User: What surface does this minibinder cover on its target, a bacterial polymerase nucleotidyl transferase domain-containing protein?

Target: MLQHAFDPRATLLKELDRIRTILVTRYGPARIVLFGSLARELDDEASDAVHQWSDSDLFVVKRTGARFVERVREVLDLVRSTVGLNVLVYTPEEFAAAEREGNFFVRDEILKKGRVLFP

Starting binder: MSEEERKRRRSREGKEAFEEFARLRRRLMFAMLDELEKRGGPDPDADDLEKEYWRLYRKYRKIFRRKYKKRRKEIEKKKRERREEEEEEEE

Computed backbone of the complex, before any changes:
């Protein structure tokens, strides 16, 4: 009996869980939020967005002194994703400020439409 | 070729294509970060740098989609040609 057929959706979700686990155990974030098309279409198995190897869009809150680009590079190097991965990292202070100021991205994509993966 | 062997070949080919595109996507994301660092200079404003990040992200996503479509057509063409050759050899 064949062990399993290749399933792009299942492969993507499994890789996302692997990435989440690595971040939680080795990066130490305060929060991880899935956003973008995958967050909106996760339960829609017919979605072309999932089947076209669209990015997994992750928003991470982590206390760090690193500069913006260095945070993104550090995450990409750490998880070595086998799927498309877009990541942004805010510090807790940056996140709180964006929320207070009504930052459009944080308000709509992260807080309203986002799916919290951690904690 | 048995039905089981054909299923294993299709599964293997699907996985290989998926991994090829993942590697391409990763290379393009690092290239994007390299370009972003050059544009940011020594002391960039955080809001401006984030806006530039999204601009470059959309640019590189278009590059990826173009390469993906081209490569996928090549893969499908080769699969069709292989099937036609196999059918001719069976005759």
């Amino acid at each position: 009996m064949l062990q399993h057929a290749f399933d792009p959706r299942a492969t993507l979700l499994k890789e996302l869980d692997r990435i989440r686990t690595i971040l939680v155990t080795r990066y130490g974030p305060a929060r991880i939020v899935l956003f973008g098309s995958l967050a909106r279409e996760l339960d829609d198995e017919a979605s072309d967005a999932v089947h076209q190897w669209s990015d997994s869009d992750l928003f991470v809150v982590k206390r760090t002194g690193a500069r913006f680009v260095e945070r993104v590079r550090e995450v990409l190097d750490l998880v070595r994703s086998t799927v498309g991965l877009n990541v942004l990292v805010y510090t807790p202070e940056e996140f709180a400020a964006a929320e207070r100021e009504g930052n459009f991205f944080v308000r709509d994509e992260i807080l309203k439409k986002g799916r919290v993966l951690f904690p | 070729m048995s039905e089981e062997e054909r299923k294993r070949r299709r599964s293997r080919e699907g996985k290989e294509a998926f991994e090829e595109f993942a590697r391409l996507r990763r290379r393009l994301m690092f290239a994007m970060l390299d370009e972003l660092e050059k544009r940011g200079g020594p002391d960039p404003d955080a809001d401006d740098l984030e806006k530039e990040y999204w601009r470059l992200y959309r640019k590189y996503r278009k590059i990826f989609r173009r390469k993906y479509k081209k490569r996928r057509k090549e893969i499908e063409k080769k699969k069709r040609e292989r099937r036609e050759e196999e059918e001719e050899e069976e005759e």

Advisor: Its two helices lie across the target's N-terminal segment, the loop around W53, the helix from F68 to D77, and the strand around L88. The surface mixes nonpolar patches with charged side chains and exposed backbone. All structures and binding outcomes here are computed, not measured.

User: The first trial changes binder residue 46, in helix 2. What does A46F do?

Advisor: Predicted affinity is higher. Alanine has no stable partner, whereas phenylalanine reaches the target's F68, Y90 and E94, probably covering aromatic surface that was left bare. The backbone of binder P42 also gains a hydrogen bond to target R67. This becomes the current lead, the design each new trial builds on and is compared with.

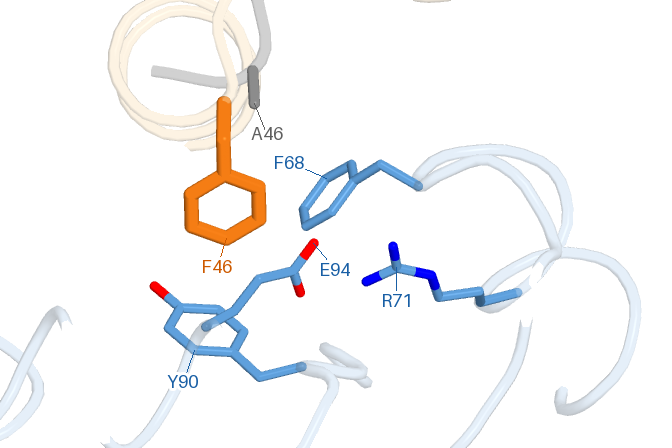
A46F beside target F68, R71, Y90 and E94, with the old side chain gray, the new one orange and target residues blue. The close-ups each come from a single predicted structure, whose polar contacts are dashed; a bond that most other predictions lack is treated as absent in the text.

User: What about A22S, in helix 1?

Advisor: It is expected to hurt, so the lead keeps alanine. Both side chains touch target V83, while binder L33 loses contact with target V69. A hydroxyl with no partner may be costly beside valine, though the contacts say little.

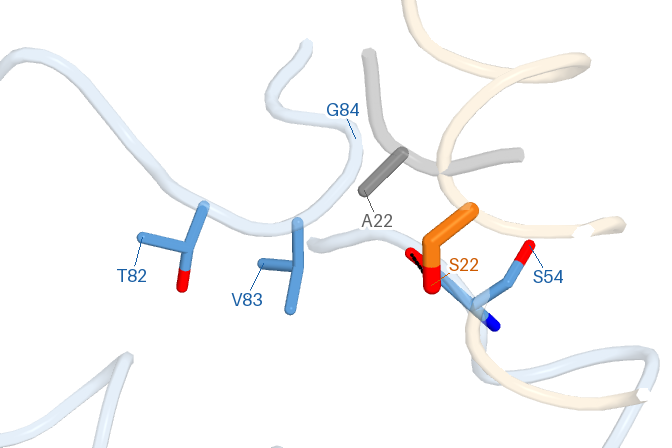
A22S near target S54, T82, V83 and G84.

User: How do L33K, P42T and Y53H fare together?

Advisor: The variant is far less likely to bind, by the model, which cannot place it reliably. In the lead, binder L33 nestles among target V69, V72 and R73, and the P42 backbone bonds to target R67. Binder Y53 covers target F68 and L88 and hydrogen-bonds to N86 and V87. Burying lysine or shrinking the tyrosine could each be costly, but the changes cannot be separated.

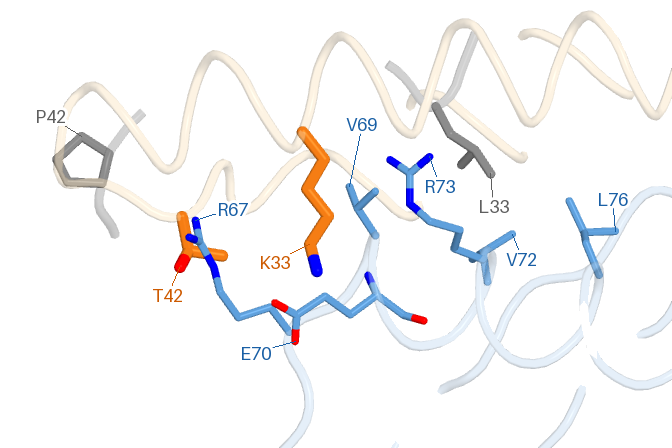
L33K and P42T, overlaid on the earlier design's pose, with target R67, V69, E70, V72, R73 and L76.

User: And R8E, K15L and E50D?

Advisor: This is a poorer predicted binder. In helix 1, E8 grazes target Q3 where arginine had no steady partner, and L15 rests on target F6 as lysine did. In helix 2, E50 hydrogen-bonds to target Y90 and N103, but the shorter aspartate reaches only Y90. That loss may contribute, although it is not isolated.

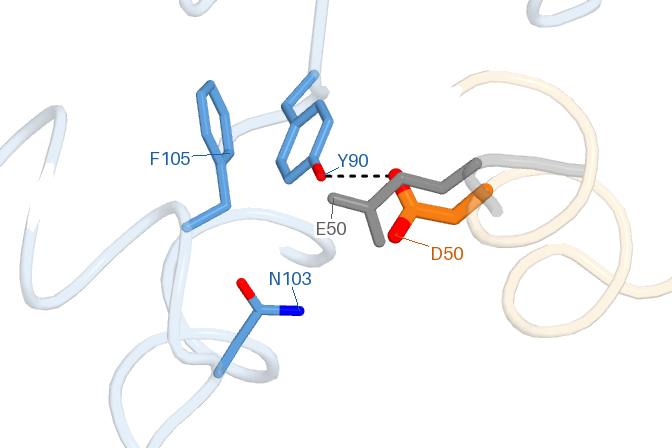
E50D with target Y90, N103 and F105.

User: What happens with L36Y, in helix 1?

Advisor: Predicted affinity is much lower. Leucine touches target F68 and V69, while tyrosine keeps only V69. Despite some gains elsewhere, binder L49 leaves target F68, and hydrogen bonds from binder P42 to target R67 and binder Y57 to target D55 disappear. The site seems shaped for leucine, with the ring unsettling its neighbours.

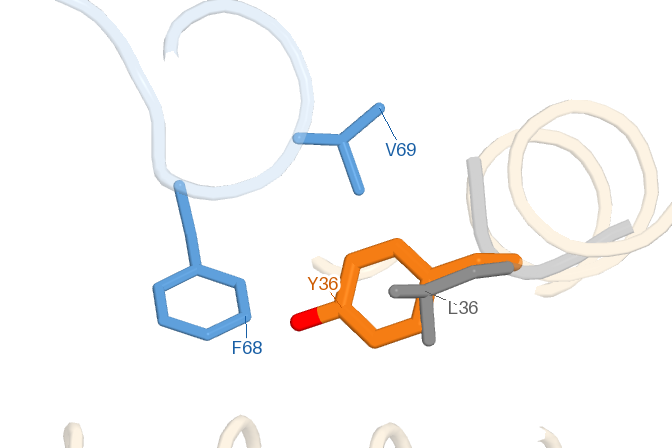
L36Y with target F68 and V69.

User: What does L49F do in helix 2?

Advisor: It is predicted to be harmful. Leucine leans on target F68, and phenylalanine touches both F68 and V69. The added contact does not explain the decline, though crowding is possible.

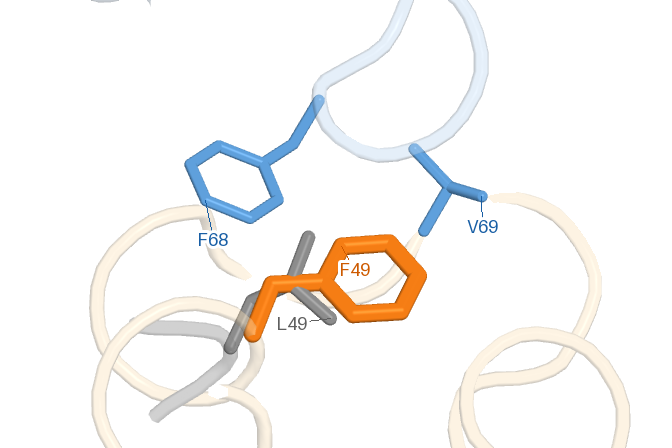
L49F with target F68 and V69.

User: How about K15Y on its own?

Advisor: The change is predicted to be harmless, with no clear gain, so the lead stays. Tyrosine lies against target F6 just as lysine does, suggesting that this contact does not need a positive charge.

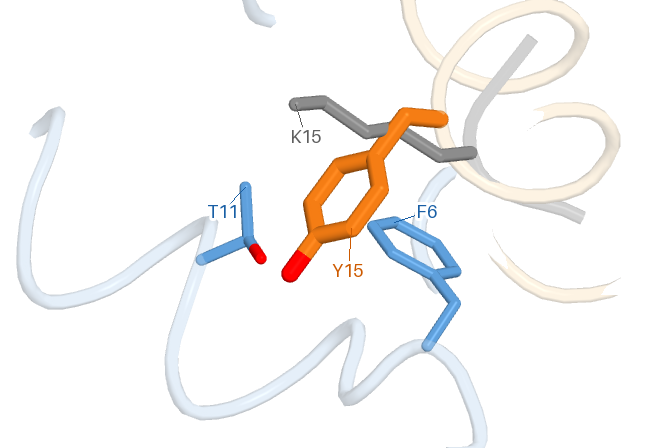
K15Y near target F6 and T11.

User: What comes of G14W, D43Y and Y57W?

Advisor: Together they are expected to hurt. In helix 1, position 14 goes from brushing target F6 to lying against target W53. In the loop, Y43 loses aspartate's faint touch on target R67, and the P42 bond to R67 goes too. In helix 2, W57 hydrogen-bonds to target N86 but gives up tyrosine's bonds to target D55 and D57. A hydroxyl may suit those acids better, though no change is tested alone.

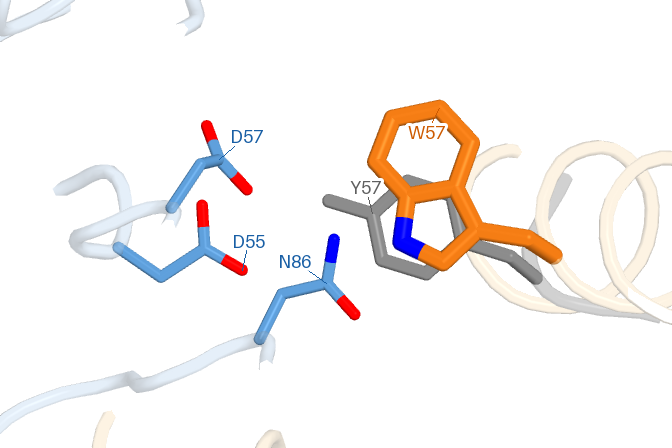
Binder Y57W with target D55, D57 and N86.

User: And E37W, late in helix 1?

Advisor: The design is less likely to bind, by the model. Glutamate forms a salt bridge with target R73, which tryptophan trades for contact with target R67, V69 and E70. At this charged edge, the ion pair appears to be worth more than added bulk.

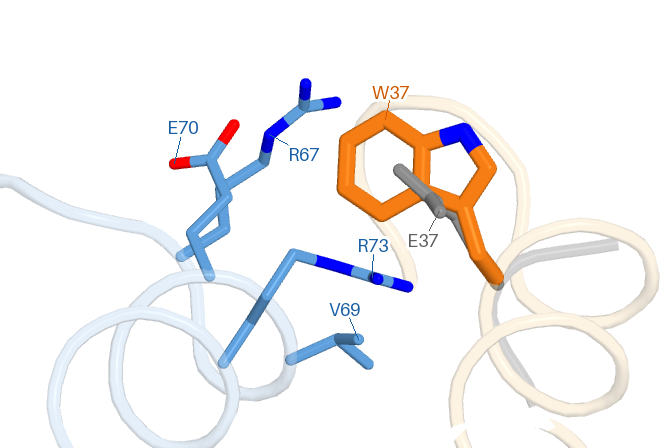
E37W with target R67, V69, E70 and R73.

User: What if R25E, L33F and Y53L are combined?

Advisor: The result is a far poorer predicted binder, with no dependable bound arrangement. Binder R25 pairs with target D55 in the lead, so glutamate could bring repulsion. Phenylalanine may overfill the space by target V69, V72 and R73, and leucine cannot make the hydrogen bonds of binder Y53. Any of these could be responsible.

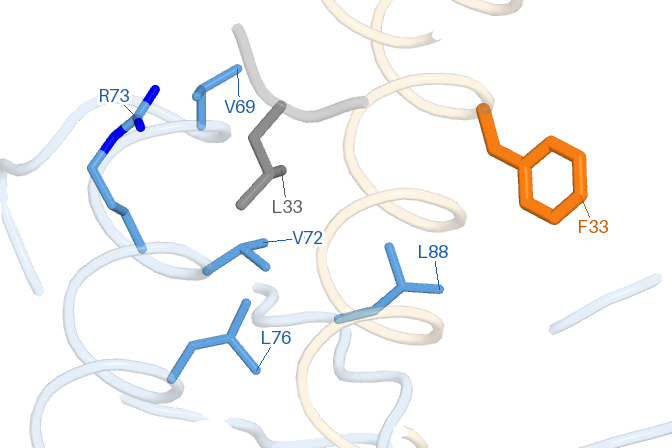
L33F, overlaid on the earlier design's pose, with target V69, V72, R73, L76 and L88.

User: How do K15R, F30R and L36A turn out?

Advisor: They are expected to hurt badly. Binder R15 only skims target F6. Binder R30 gives up phenylalanine's contact with target L76 and puts positive charge near target R80. Binder A36 keeps target V69 but loses F68, as tyrosine did. Repulsion and lost nonpolar cover are both plausible causes.

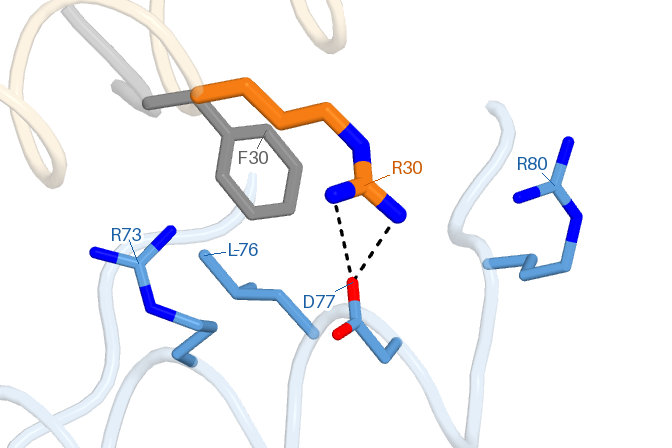
F30R with target R73, L76, D77 and R80.

User: What about A22S, R26N and F30Y, all in helix 1?

Advisor: This set is predicted to be helpful, and it becomes the current lead. Binder R26 had bonded to target L76 and D77, but sat near the like-charged R80. Asparagine instead hydrogen-bonds to the backbone of target S81, V83 and L85, a good match for a small amide. Binder Y30 keeps target L76 and adds a hydrogen bond to D77, while S22 still touches target V83. Since A22S alone was unfavorable, the gain probably comes from the other changes, separately or jointly.

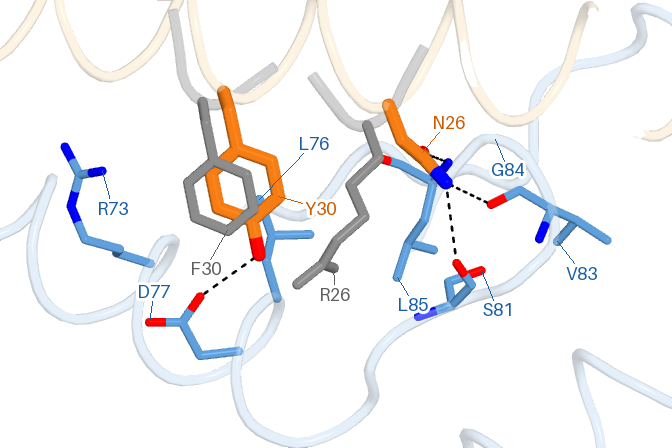
R26N and F30Y with target R73, L76, D77, S81, V83, G84 and L85.

User: And K7Q, R25F and G40V?

Advisor: The design is more likely to bind, by the model, and all three changes carry forward into the current lead. Binder Q7 only brushes target L2, and V40, like glycine, has no steady partner. Binder F25 gives up the salt bridge to target D55 but stays against D55 and G84 and also reaches W53 and L85. Target W53 gains contact with binder F18 and a hydrogen bond from S22 as well. Enclosing that tryptophan is the likeliest explanation, though R25F is not isolated.

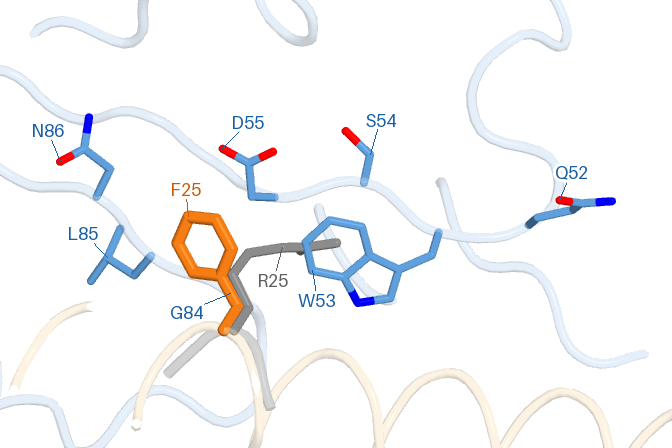
R25F with target Q52, W53, S54, D55, G84, L85 and N86.

User: What does the binder's Y53F do alone?

Advisor: Predicted affinity is about the same, and the lead keeps tyrosine. The ring still covers target F68 and L88, while the hydrogen bond to N86 disappears. The ring therefore seems to matter more than its hydroxyl.

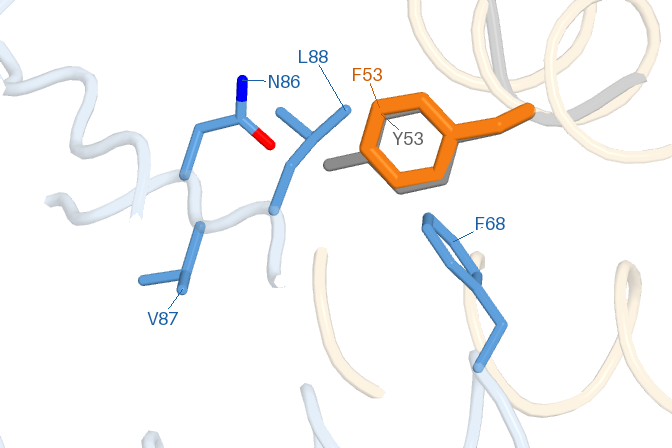
Binder Y53F with target F68, N86, V87 and L88.

User: What follows from S11M, K15L and P42D?

Advisor: Binding is far less likely, by the model, and the binder's position becomes uncertain. In the lead, binder S11 hydrogen-bonds to the backbone of target F6, K15 lies against its ring, and the P42 backbone bonds to target R67. Methionine lacks serine's hydroxyl, and losing proline may loosen the loop, but without a reliable structure these are guesses.

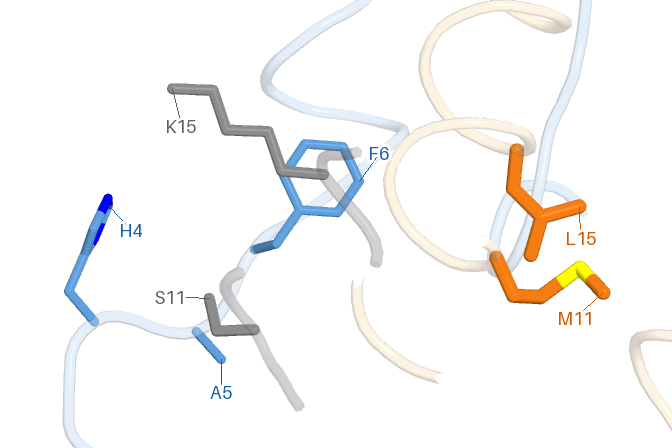
S11M and K15L, overlaid on the earlier design's pose, with target H4, A5 and F6.

User: How about K15E, E50V and R72S?

Advisor: The combination is predicted to be harmless but no improvement, so it is not kept. Binder E15 still touches target F6, and S72 loses only arginine's glancing contact with target Q52. Binder V50 replaces hydrogen bonds to target Y90 and N103 with nonpolar contact on Y90. Those bonds thus look replaceable, which cautions against blaming the earlier E50D result on N103 alone.

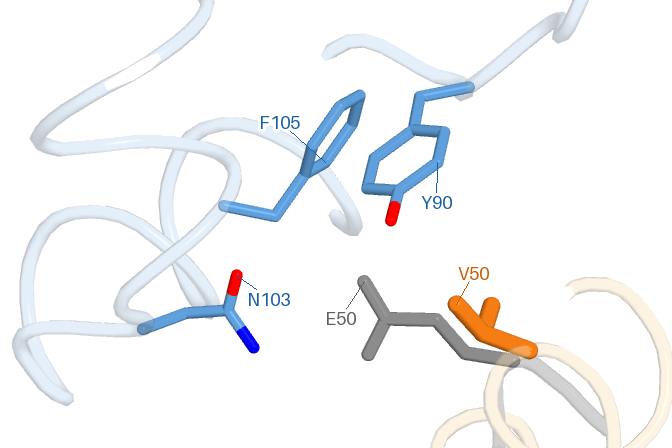
E50V with target Y90, N103 and F105.

User: And K15E with A17H and G41P?

Advisor: Predicted affinity is essentially unchanged, and the lead stands. Binder E15 again meets target F6. Position 17 in helix 1 and position 41 in the loop have no steady target contact before or after, which probably explains their tolerance.

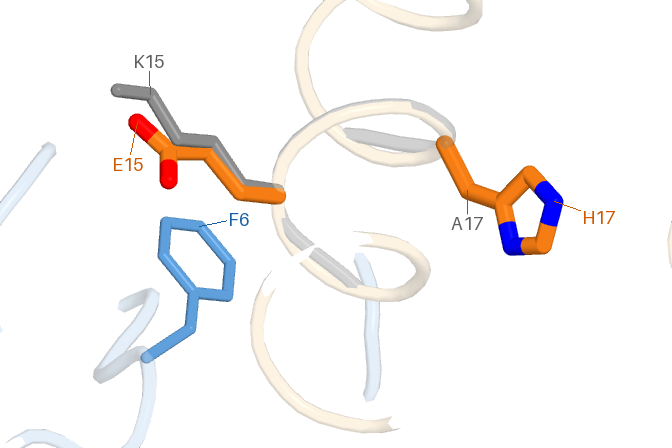
K15E and A17H with target F6.

User: What do F25R, N26P and E50Q do?

Advisor: They give a much poorer predicted binder. Binder R25 regains the salt bridge to target D55 but leaves W53 and L85, and binder F18 and S22 also lose target W53. Proline at 26 merely grazes target S81, forfeits asparagine's backbone bonds and may distort helix 1. Binder Q50 bonds to target Y90 but no longer N103. Since position 50 tolerated valine, the helix 1 changes are the stronger suspects.

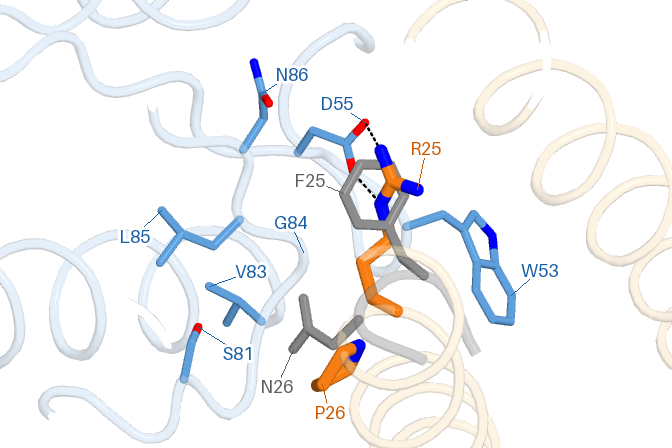
F25R and N26P with target W53, D55, S81, V83, G84, L85 and N86.

User: Which design comes out best overall?

Advisor: The lead carrying K7Q, A22S, R25F, R26N, F30Y, G40V and A46F. Its predicted affinity is far higher than the starting design's, and its interface is modelled with confidence.

Final binder: MSEEERQRRRSREGKEAFEEFSRLFNRLMYAMLDELEKRVGPDPDFDDLEKEYWRLYRKYRKIFRRKYKKRRKEIEKKKRERREEEEEEEE

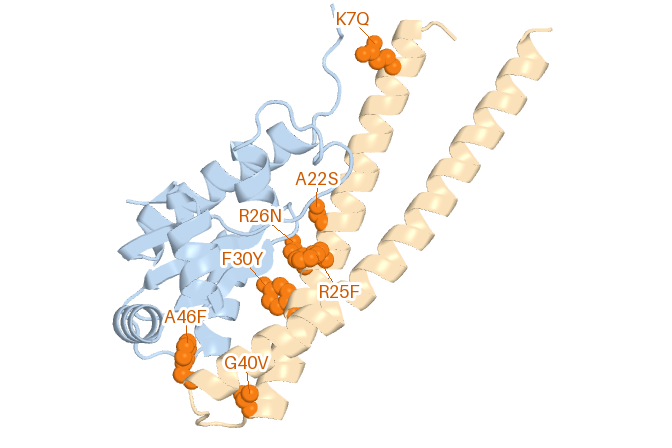
The final complex, with the target pale blue, the binder pale orange and side chains that differ from the start as orange spheres.

User: So what does this target want from a binder?

Advisor: The predictions favor well-fitted nonpolar cover around target F68 and V69: leucines at binder positions 33, 36 and 49, phenylalanine at 46, and tyrosine or phenylalanine at 53. Binder W54 sits against target F35, L88 and F105, though it is never varied. Around target W53, they favor aromatic rings such as binder F18 and F25.

The favored polar groups have specific partners: binder N26 for the exposed backbone from target S81 to L85, Y30 for target D77, and E37 for target R73. Binder S11, P42 and Y57 also make hydrogen bonds worth preserving. Apart from E37, support for these comes from grouped changes. Binder positions 15, 17 and 41 appear more forgiving.

The predictions argue against larger rings at binder positions 36, 37 and 49. More tentatively, they disfavor positive charge near target R80, proline at binder position 26, and replacing L33 and Y53 of the binder together. Extra contacts alone do not make a better predicted binder.